# Nanobody mutations at an interface with tRNA pseudouridine synthase A

## The starting design

The target is tRNA pseudouridine synthase A from Bacteroidota, possibly one domain of it, and the binder is a 119-residue nanobody.

Target sequence: MRYFINLSYLGSPFHGWQCQPNAISVQEVLEDALTTVLRAPIKVTGAGRTDTGVHARLMVAHFDAEVPKEIQGNLVYLINQYLNFDVVIHSVVAVKPDAHARFDASWRTYEYHIDAKKNPFSQGLTYYVRDALDLEKMNEAAQLMQTFKDFEAFSKIHTEVKTFFCDIQHAQWVVKEGGYVFTITANRFLRNMVRAIVGTLLDVGTGKITIEAFGEIIKSKKRSNAGLSVPAQGLYLTDIQYPKETYSINGKS

Starting design: QVQLVESGGGLVQAGGSLRLSCAASGSIGIIEEMGWYRQAPGKQRELVATIDSDGTTEYADSVKGRFTISRDNAKNTVYLQMNSLKPEDTAVYYCRHMVEDGGADLSYWGQGTQVTVSS

Co-folded model of the target and the binder:
Amino acid sequence: MRYFINLSYLGSPFHGWQCQPNAISVQEVLEDALTTVLRAPIKVTGAGRTDTGVHARLMVAHFDAEVPKEIQGNLVYLINQYLNFDVVIHSVVAVKPDAHARFDASWRTYEYHIDAKKNPFSQGLTYYVRDALDLEKMNEAAQLMQTFKDFEAFSKIHTEVKTFFCDIQHAQWVVKEGGYVFTITANRFLRNMVRAIVGTLLDVGTGKITIEAFGEIIKSKKRSNAGLSVPAQGLYLTDIQYPKETYSINGKS
Amino acid sequence: QVQLVESGGGLVQAGGSLRLSCAASGSIGIIEEMGWYRQAPGKQRELVATIDSDGTTEYADSVKGRFTISRDNAKNTVYLQMNSLKPEDTAVYYCRHMVEDGGADLSYWGQGTQVTVSS
């Protein structure tokens, strides 16, 4: 049977989502926990690959297993007993046999968290920016960005890439306690794209570039014209949406 | 522009065999997984078989032991050998290439090829 597993994790202990030789990954830890609890080799496929240090409030993965009836009602608890505090399972849900956590995702949402004041309790969880930021201008630039389709200017990788088209559904800065949060939702993201977008929006917020110049950067399709990528520690994957039929198993739900 | 082209469908008697193939007509990113799916009249599209980049295969229970998926990475082509065909295998068969391109996840679908198994 195929399952979606919903989890959160801190990024700082890991060298990203994806298994790597000689580095601890979230995928490896999750596969080991599932294999131990289910007493069978379990492979997971994540909804995406988060870079080293990027956090997830919600990551989704799929796996195939026969879950023994005696543990079905307690599976999440048993997996969490095996995991340390850096990774937490929220749910395990049966899905359609052909459901794919990565390639069936309709929308992904990221948040980028900025502290405007030093905060010792948010180390490794936010990006501290001491410069004053013009939130209204950053939001105007974010709205302008949503009118574009081609985001080559924010892609880390240009050679061997066949399309740079993304559909940005939402992009907005809001005030939070002691700082700001940027939220962005799109049907897909290019490599390093969110961190490049945030870095360039910060250049708008500090007055280094105008909103018009921000639009010209996107039109230029040149990564070298965009701002520096912001640190991974402020970036959170926060939501992944799937078609409703993903959860419709065997005739009804 | 990427297009997937299926071939090998047609009409066959029960117990017969067909071989489907699907090739990409253009440059695509890194193919993570290839697969065959089918949709019978009035039913949801269902998985038939998949093969990932390391050659690991997965089959629907209804086709295990009768169907074999394979891939030719040099040609970006996926095959489905269908043996011991039954009338319930009648469907439109679609190929899918699941591709990573510049960090973006892309899914390409073929237009479909009709397989009809007469009793």

All structures and binding effects described here are computed predictions, not experimental measurements. Residues are numbered sequentially along each chain, not by an antibody scheme.

The binder's CDR3 loop lies across the target's Arg102–Asp104, Val161–Thr163 and Arg188–Arg191 loops, pairing acidic side chains with several arginines. CDR1 reaches target Lys162 and Arg102, CDR2 forms a salt bridge with target Arg2, and the framework rests against target Asp98. Each design adds one binder mutation to the working design, the best so far, and is compared with it.

## Along CDR3

Leu106Val shortens a side chain that packs against target Arg188. Predicted affinity goes down, and the model finds no reliable binding mode. Valine may be too short to cover the arginine's aliphatic stem.

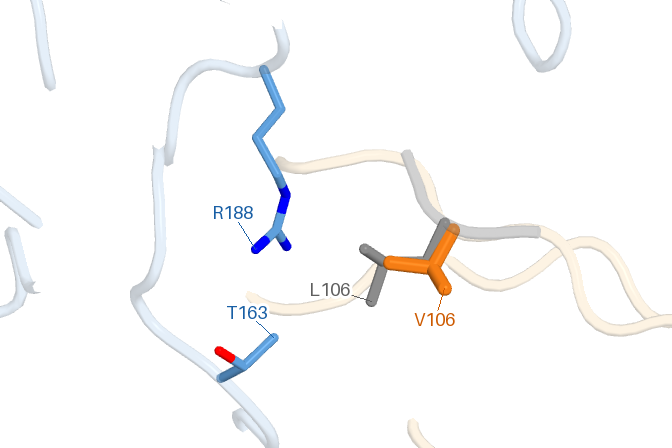
Leu106Val near target Thr163 and Arg188, with the old side chain gray, the new one orange and target residues blue. These views use one predicted model apiece and draw its polar contacts as dashes; the description keeps to bonds found in a majority of the models.

Gly102Leu alters a residue whose backbone hydrogen-bonds to that of target Arg191. The model expects binding to fall and cannot place the variant with confidence. A bulky side chain probably obstructs this close approach of the two backbones.

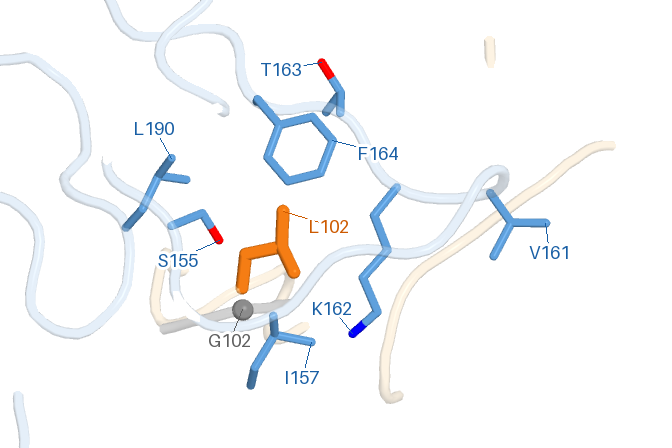
Gly102Leu among target Ile157, Val161, Phe164 and Leu190.

Asp105Asn neutralizes a residue that packs on target Arg102 and Phe103 and forms salt bridges with Arg102 and Arg108. The variant is predicted to lose affinity, and its position is uncertain. Asparagine likely gives up the charge pairing without adding any packing surface.

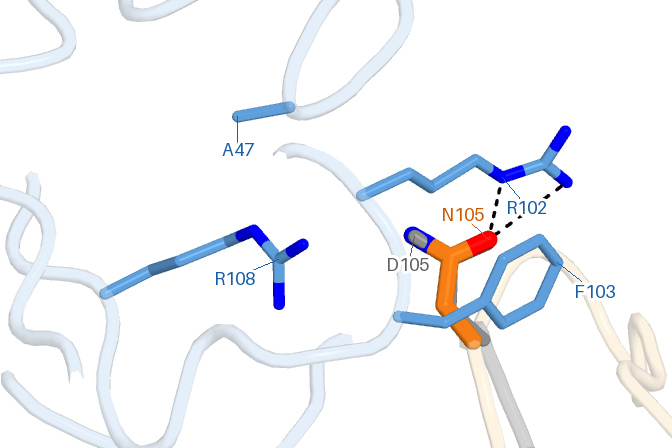
Asp105Asn with target Arg102, Phe103 and Arg108.

Met98Trp enlarges a side chain that lies against target His100 and Phe103. The model estimates that this diminishes binding, and no dependable complex emerges. A rigid indole may not fit where flexible methionine does.

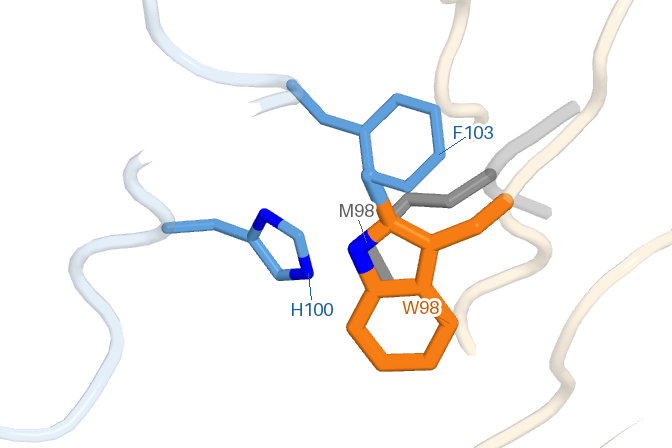
Met98Trp beside target His100 and Phe103.

Gly103Ile adds a branched side chain where the binder only grazes target Phe189, Leu190 and Arg191. The computed verdict is reduced binding, with no well-defined placement. Isoleucine may crowd the target or restrict a bend that glycine allows.

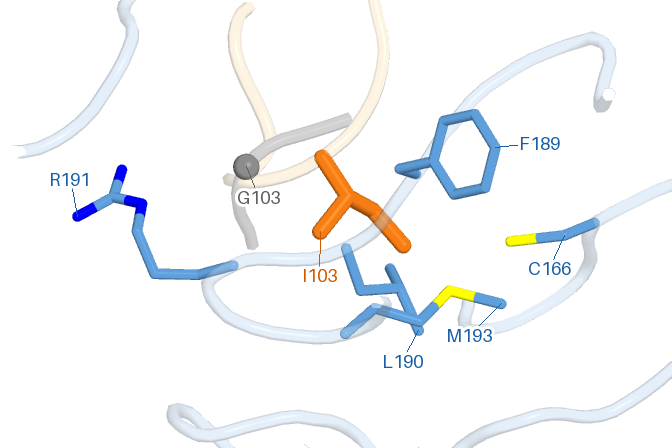
Gly103Ile, laid onto the earlier pose, with target Phe189, Leu190 and Arg191.

Asp101Ser trims a residue that packs on target Val161 and Lys162 and hydrogen-bonds to the backbone of Lys162 and Thr163. Predicted affinity goes down, and the docking becomes unreliable. A short, neutral hydroxyl is probably a poor substitute for a carboxylate facing backbone amides. The starting sequence remains the working design.

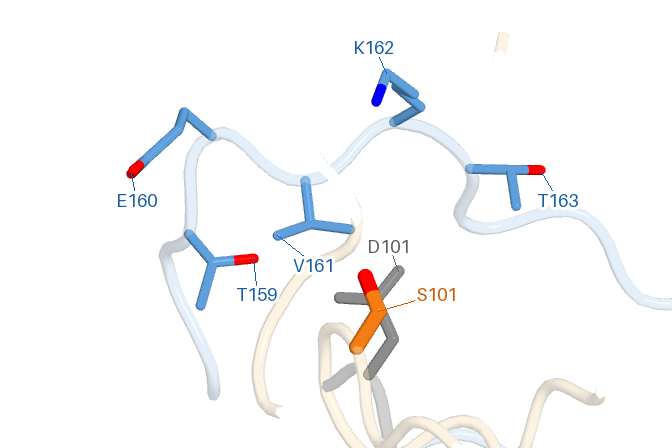
Asp101Ser with target Val161, Lys162 and Thr163.

## The CDR2 edge and the later part of CDR3

Asp52Ser removes a CDR2 charge that has only marginal contact with target Lys43. The model expects binding to rise, and this becomes the working design. Ser52 has no lasting target contact, but framework Gln44 now packs on target Ile249 and Asn250 and hydrogen-bonds to the Asn250 backbone. The binder may settle slightly differently, though the local contacts do not explain the gain.

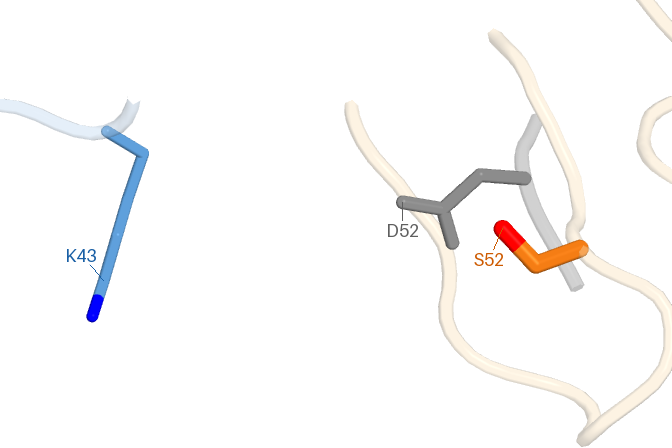
Asp52Ser near target Lys43.

Ala104Gly removes a methyl group that packs against target Arg188. The variant is predicted to lose much of its affinity, and has no trustworthy pose. In this sequence, the loop may depend on alanine's packing or on its stiffer backbone.

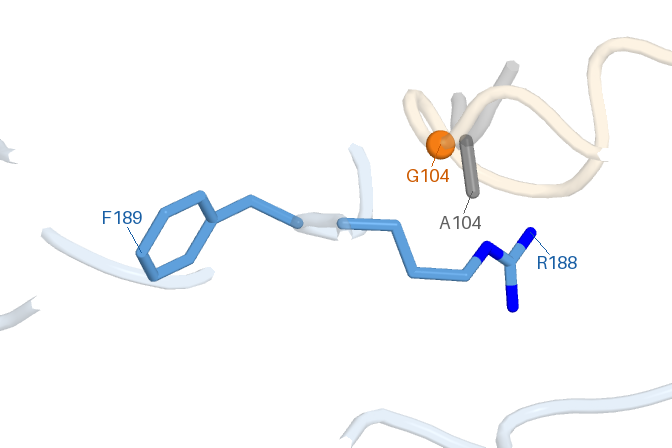
Ala104Gly with target Arg188 and Phe189.

Asp105Tyr puts an aromatic ring in place of the aspartate that touches target Phe103 and pairs with Arg102 and Arg108. The model estimates that this boosts binding, and the mutation is kept. Tyr105 packs on all of these residues and on target Gly48. Elsewhere, the backbone of binder Ser27 hydrogen-bonds to target Lys162 and binder Glu32 regains its salt bridge with target Arg102, although binder Asp61 nears the like-charged target Glu66. A ring can lie against arginines and phenylalanine alike, which plausibly repays the lost salt bridges as asparagine could not.

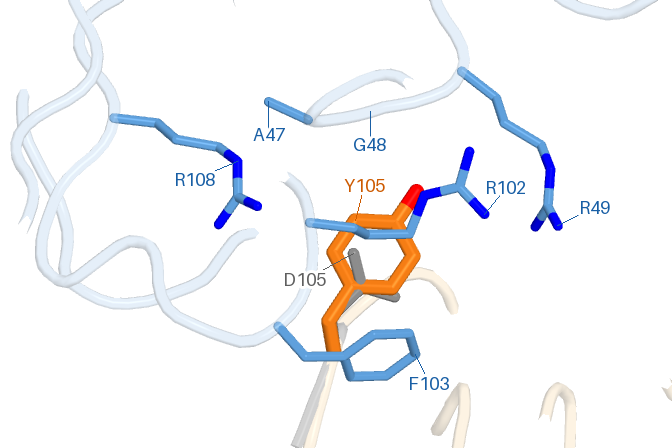
Asp105Tyr with target Gly48, Arg102, Phe103 and Arg108.

## CDR1 and CDR3 at the Lys162 and Arg188 loops

Ser27Asp adds a charge to the CDR1 residue whose backbone hydrogen-bonds to target Lys162. The computed verdict is greatly reduced binding, without a credible bound arrangement. The contacts offer no clear cause, since a lysine might be expected to welcome an acid; aspartate may disturb the shape of CDR1.

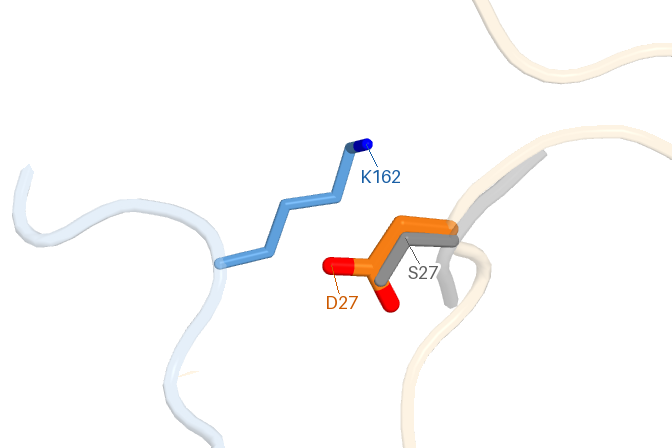
Ser27Asp, laid onto the earlier pose, near target Lys162.

Ala104Gly is now made alongside Tyr105, in a design where the alanine packs on target Arg188 and shares a backbone hydrogen bond with Phe189. Predicted affinity goes up, and Gly104 joins the working design. The bond to Phe189 survives. Binder Leu106 packs on target Arg188, binder Arg96 bonds to the target Phe103 backbone, and binder Leu47 meets target Asp98. The Ser27 bond is lost, as is the packing of binder Tyr37 and Gln44 on target Asp98 and Pro97.

Only position 105 distinguishes this design from the earlier Ala104Gly. Tyrosine may anchor the loop well enough for glycine's flexibility to become useful.

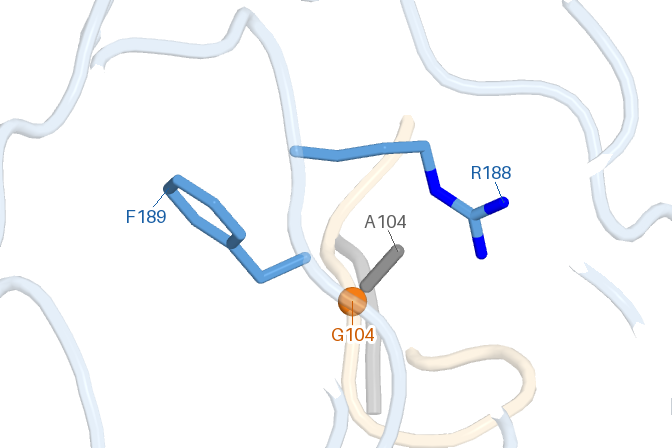
Ala104Gly with target Arg188 and Phe189.

## The Phe103 loop and its surroundings

Arg96Glu reverses the charge of a CDR3 residue that forms a salt bridge with target Asp104 and a hydrogen bond to the Phe103 backbone. The model expects binding to fall sharply and yields no convincing complex. Glutamate would face a like charge and could not donate the hydrogen bond.

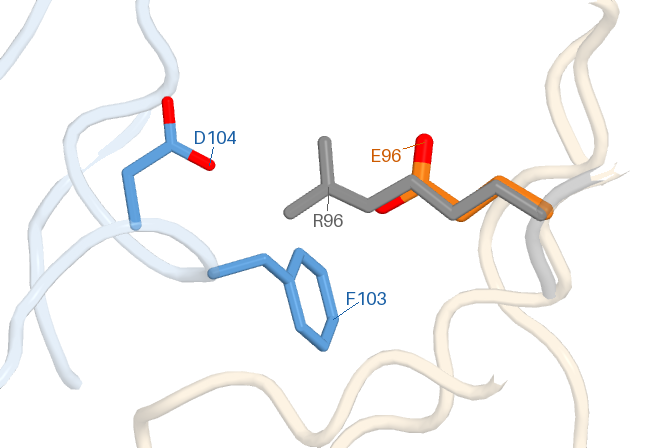
Arg96Glu, laid onto the earlier pose, with target Phe103 and Asp104.

Asp101Gln lengthens and neutralizes the residue that grips target Val161–Thr163, and whose backbone now also bonds to target Arg188. The variant is predicted to suffer a large loss of affinity, and its placement is unresolved. Together with the serine result, this suggests that the site needs aspartate's charge, its exact reach, or both.

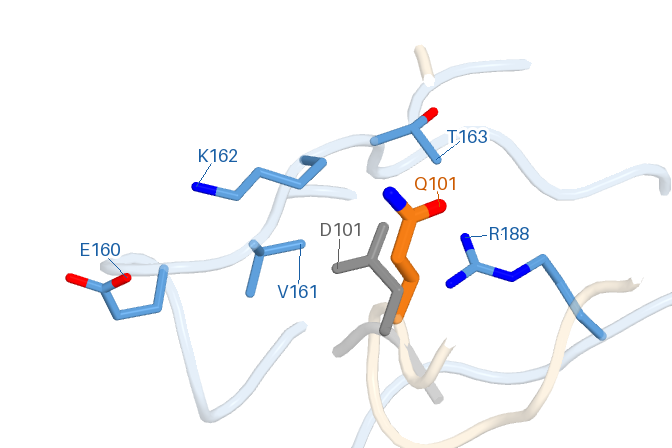
Asp101Gln, laid onto the earlier pose, with target Val161, Lys162, Thr163 and Arg188.

Leu106Phe enlarges the side chain resting on target Arg188. The model estimates that this strengthens binding, and it is carried forward. Phe106 keeps that contact. Binder Tyr37 and Gln44 return to target Asp98 and Pro97, Gln44 bonds to the target Ser248 backbone, and binder Glu58 no longer sits near the like-charged target Asp64. The Leu47 contact and the Arg96 bond to the Phe103 backbone are lost. A broad ring probably covers the arginine better, consistent with the predicted loss for the smaller valine.

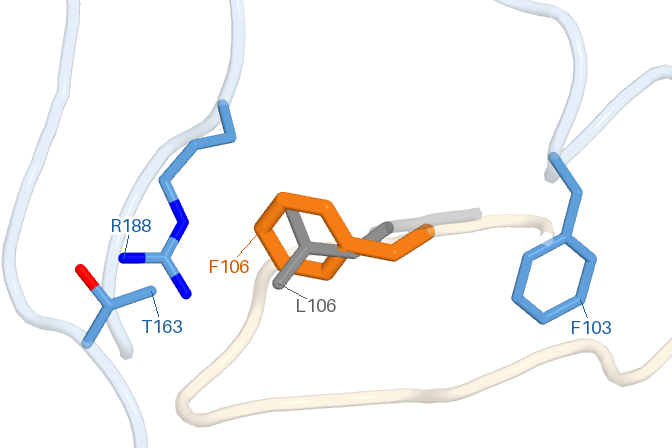
Leu106Phe with target Phe103, Thr163 and Arg188.

Glu32Asp shortens a CDR1 side chain that forms salt bridges with target Arg49 and Arg102 and packs on Phe103. The computed verdict is much weaker binding, with an uncertain pose. Because the charge is retained, the likely problem is reach.

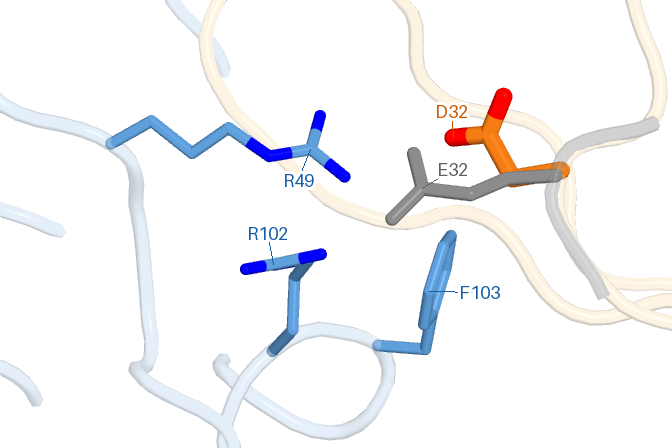
Glu32Asp, laid onto the earlier pose, with target Arg49, Arg102 and Phe103.

Tyr105Phe removes the hydroxyl from the ring that packs on target Gly48, Arg102, Phe103 and Arg108. Predicted affinity stays about the same, and the working design keeps tyrosine. Phe105 touches the same residues, suggesting that the ring does the work.

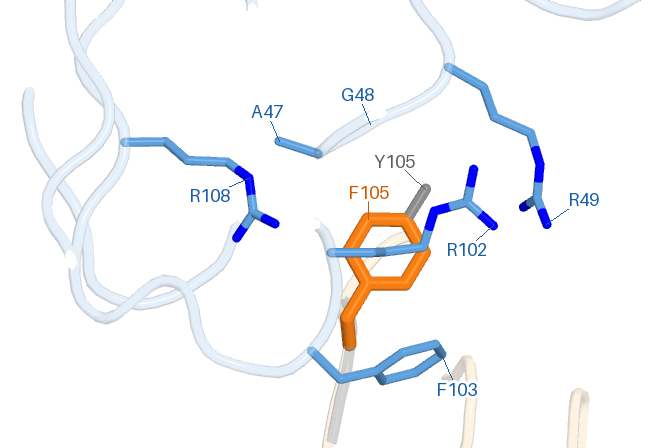
Tyr105Phe with target Gly48, Arg102, Phe103 and Arg108.

Asp101Ser is repeated in the current working design, where the aspartate still holds target Val161–Thr163 and bonds through its backbone to Arg188. The model expects binding to fall steeply, and no reliable pose remains. The mutations kept so far evidently do not make up for this carboxylate.

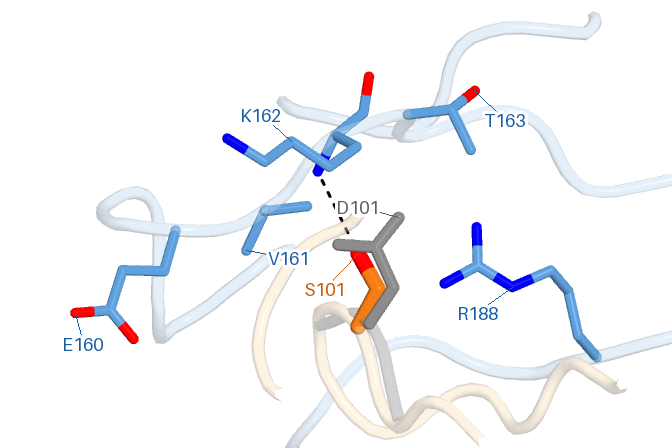
Asp101Ser with target Val161, Lys162, Thr163 and Arg188.

## The final design

The best design carries Asp52Ser/Ala104Gly/Asp105Tyr/Leu106Phe. It is predicted to bind far better than the start, and its interface is modelled with confidence.

Final design: QVQLVESGGGLVQAGGSLRLSCAASGSIGIIEEMGWYRQAPGKQRELVATISSDGTTEYADSVKGRFTISRDNAKNTVYLQMNSLKPEDTAVYYCRHMVEDGGGYFSYWGQGTQVTVSS

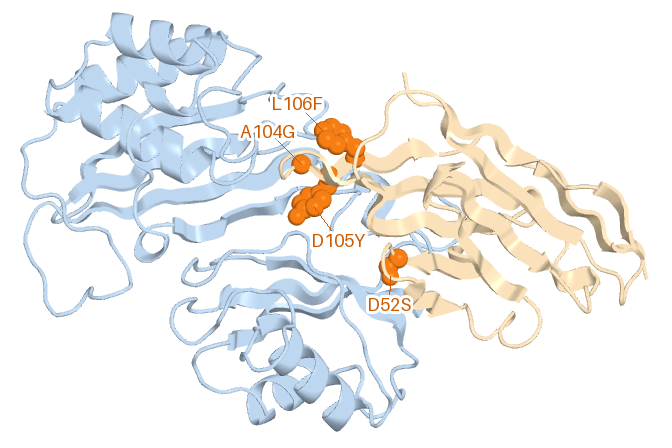
The final complex, with the target pale blue, the binder pale orange and the side chains that differ from the start as orange spheres.

## What the target wants

The predictions favor aromatic rings against the target's arginines: tyrosine or phenylalanine at binder position 105, by target Arg102, Phe103 and Arg108, and phenylalanine at 106, on Arg188. They also favor well-matched charges: binder Asp101 at the target Lys162–Thr163 backbone, Glu32 reaching target Arg49 and Arg102, and Arg96 opposite target Asp104.

Where CDR3 runs along target Phe189–Arg191, glycine is preferred at binder positions 102 and 103, and at 104 only once Tyr105 is present. Methionine suits 98, and serine suits 27 and 52. Binder Glu100 pairs with target Arg191, and framework Tyr37, Gln44 and Arg45 meet target Pro97, Asp98 and Ser248–Gly251, but these positions are untested.

The changes to avoid are bulk at 98, 102 or 103, a smaller side chain at 32 or 106, an acid at 27 or 96, a neutral replacement at 101, and loss of the charge at 105 without a ring to take its place.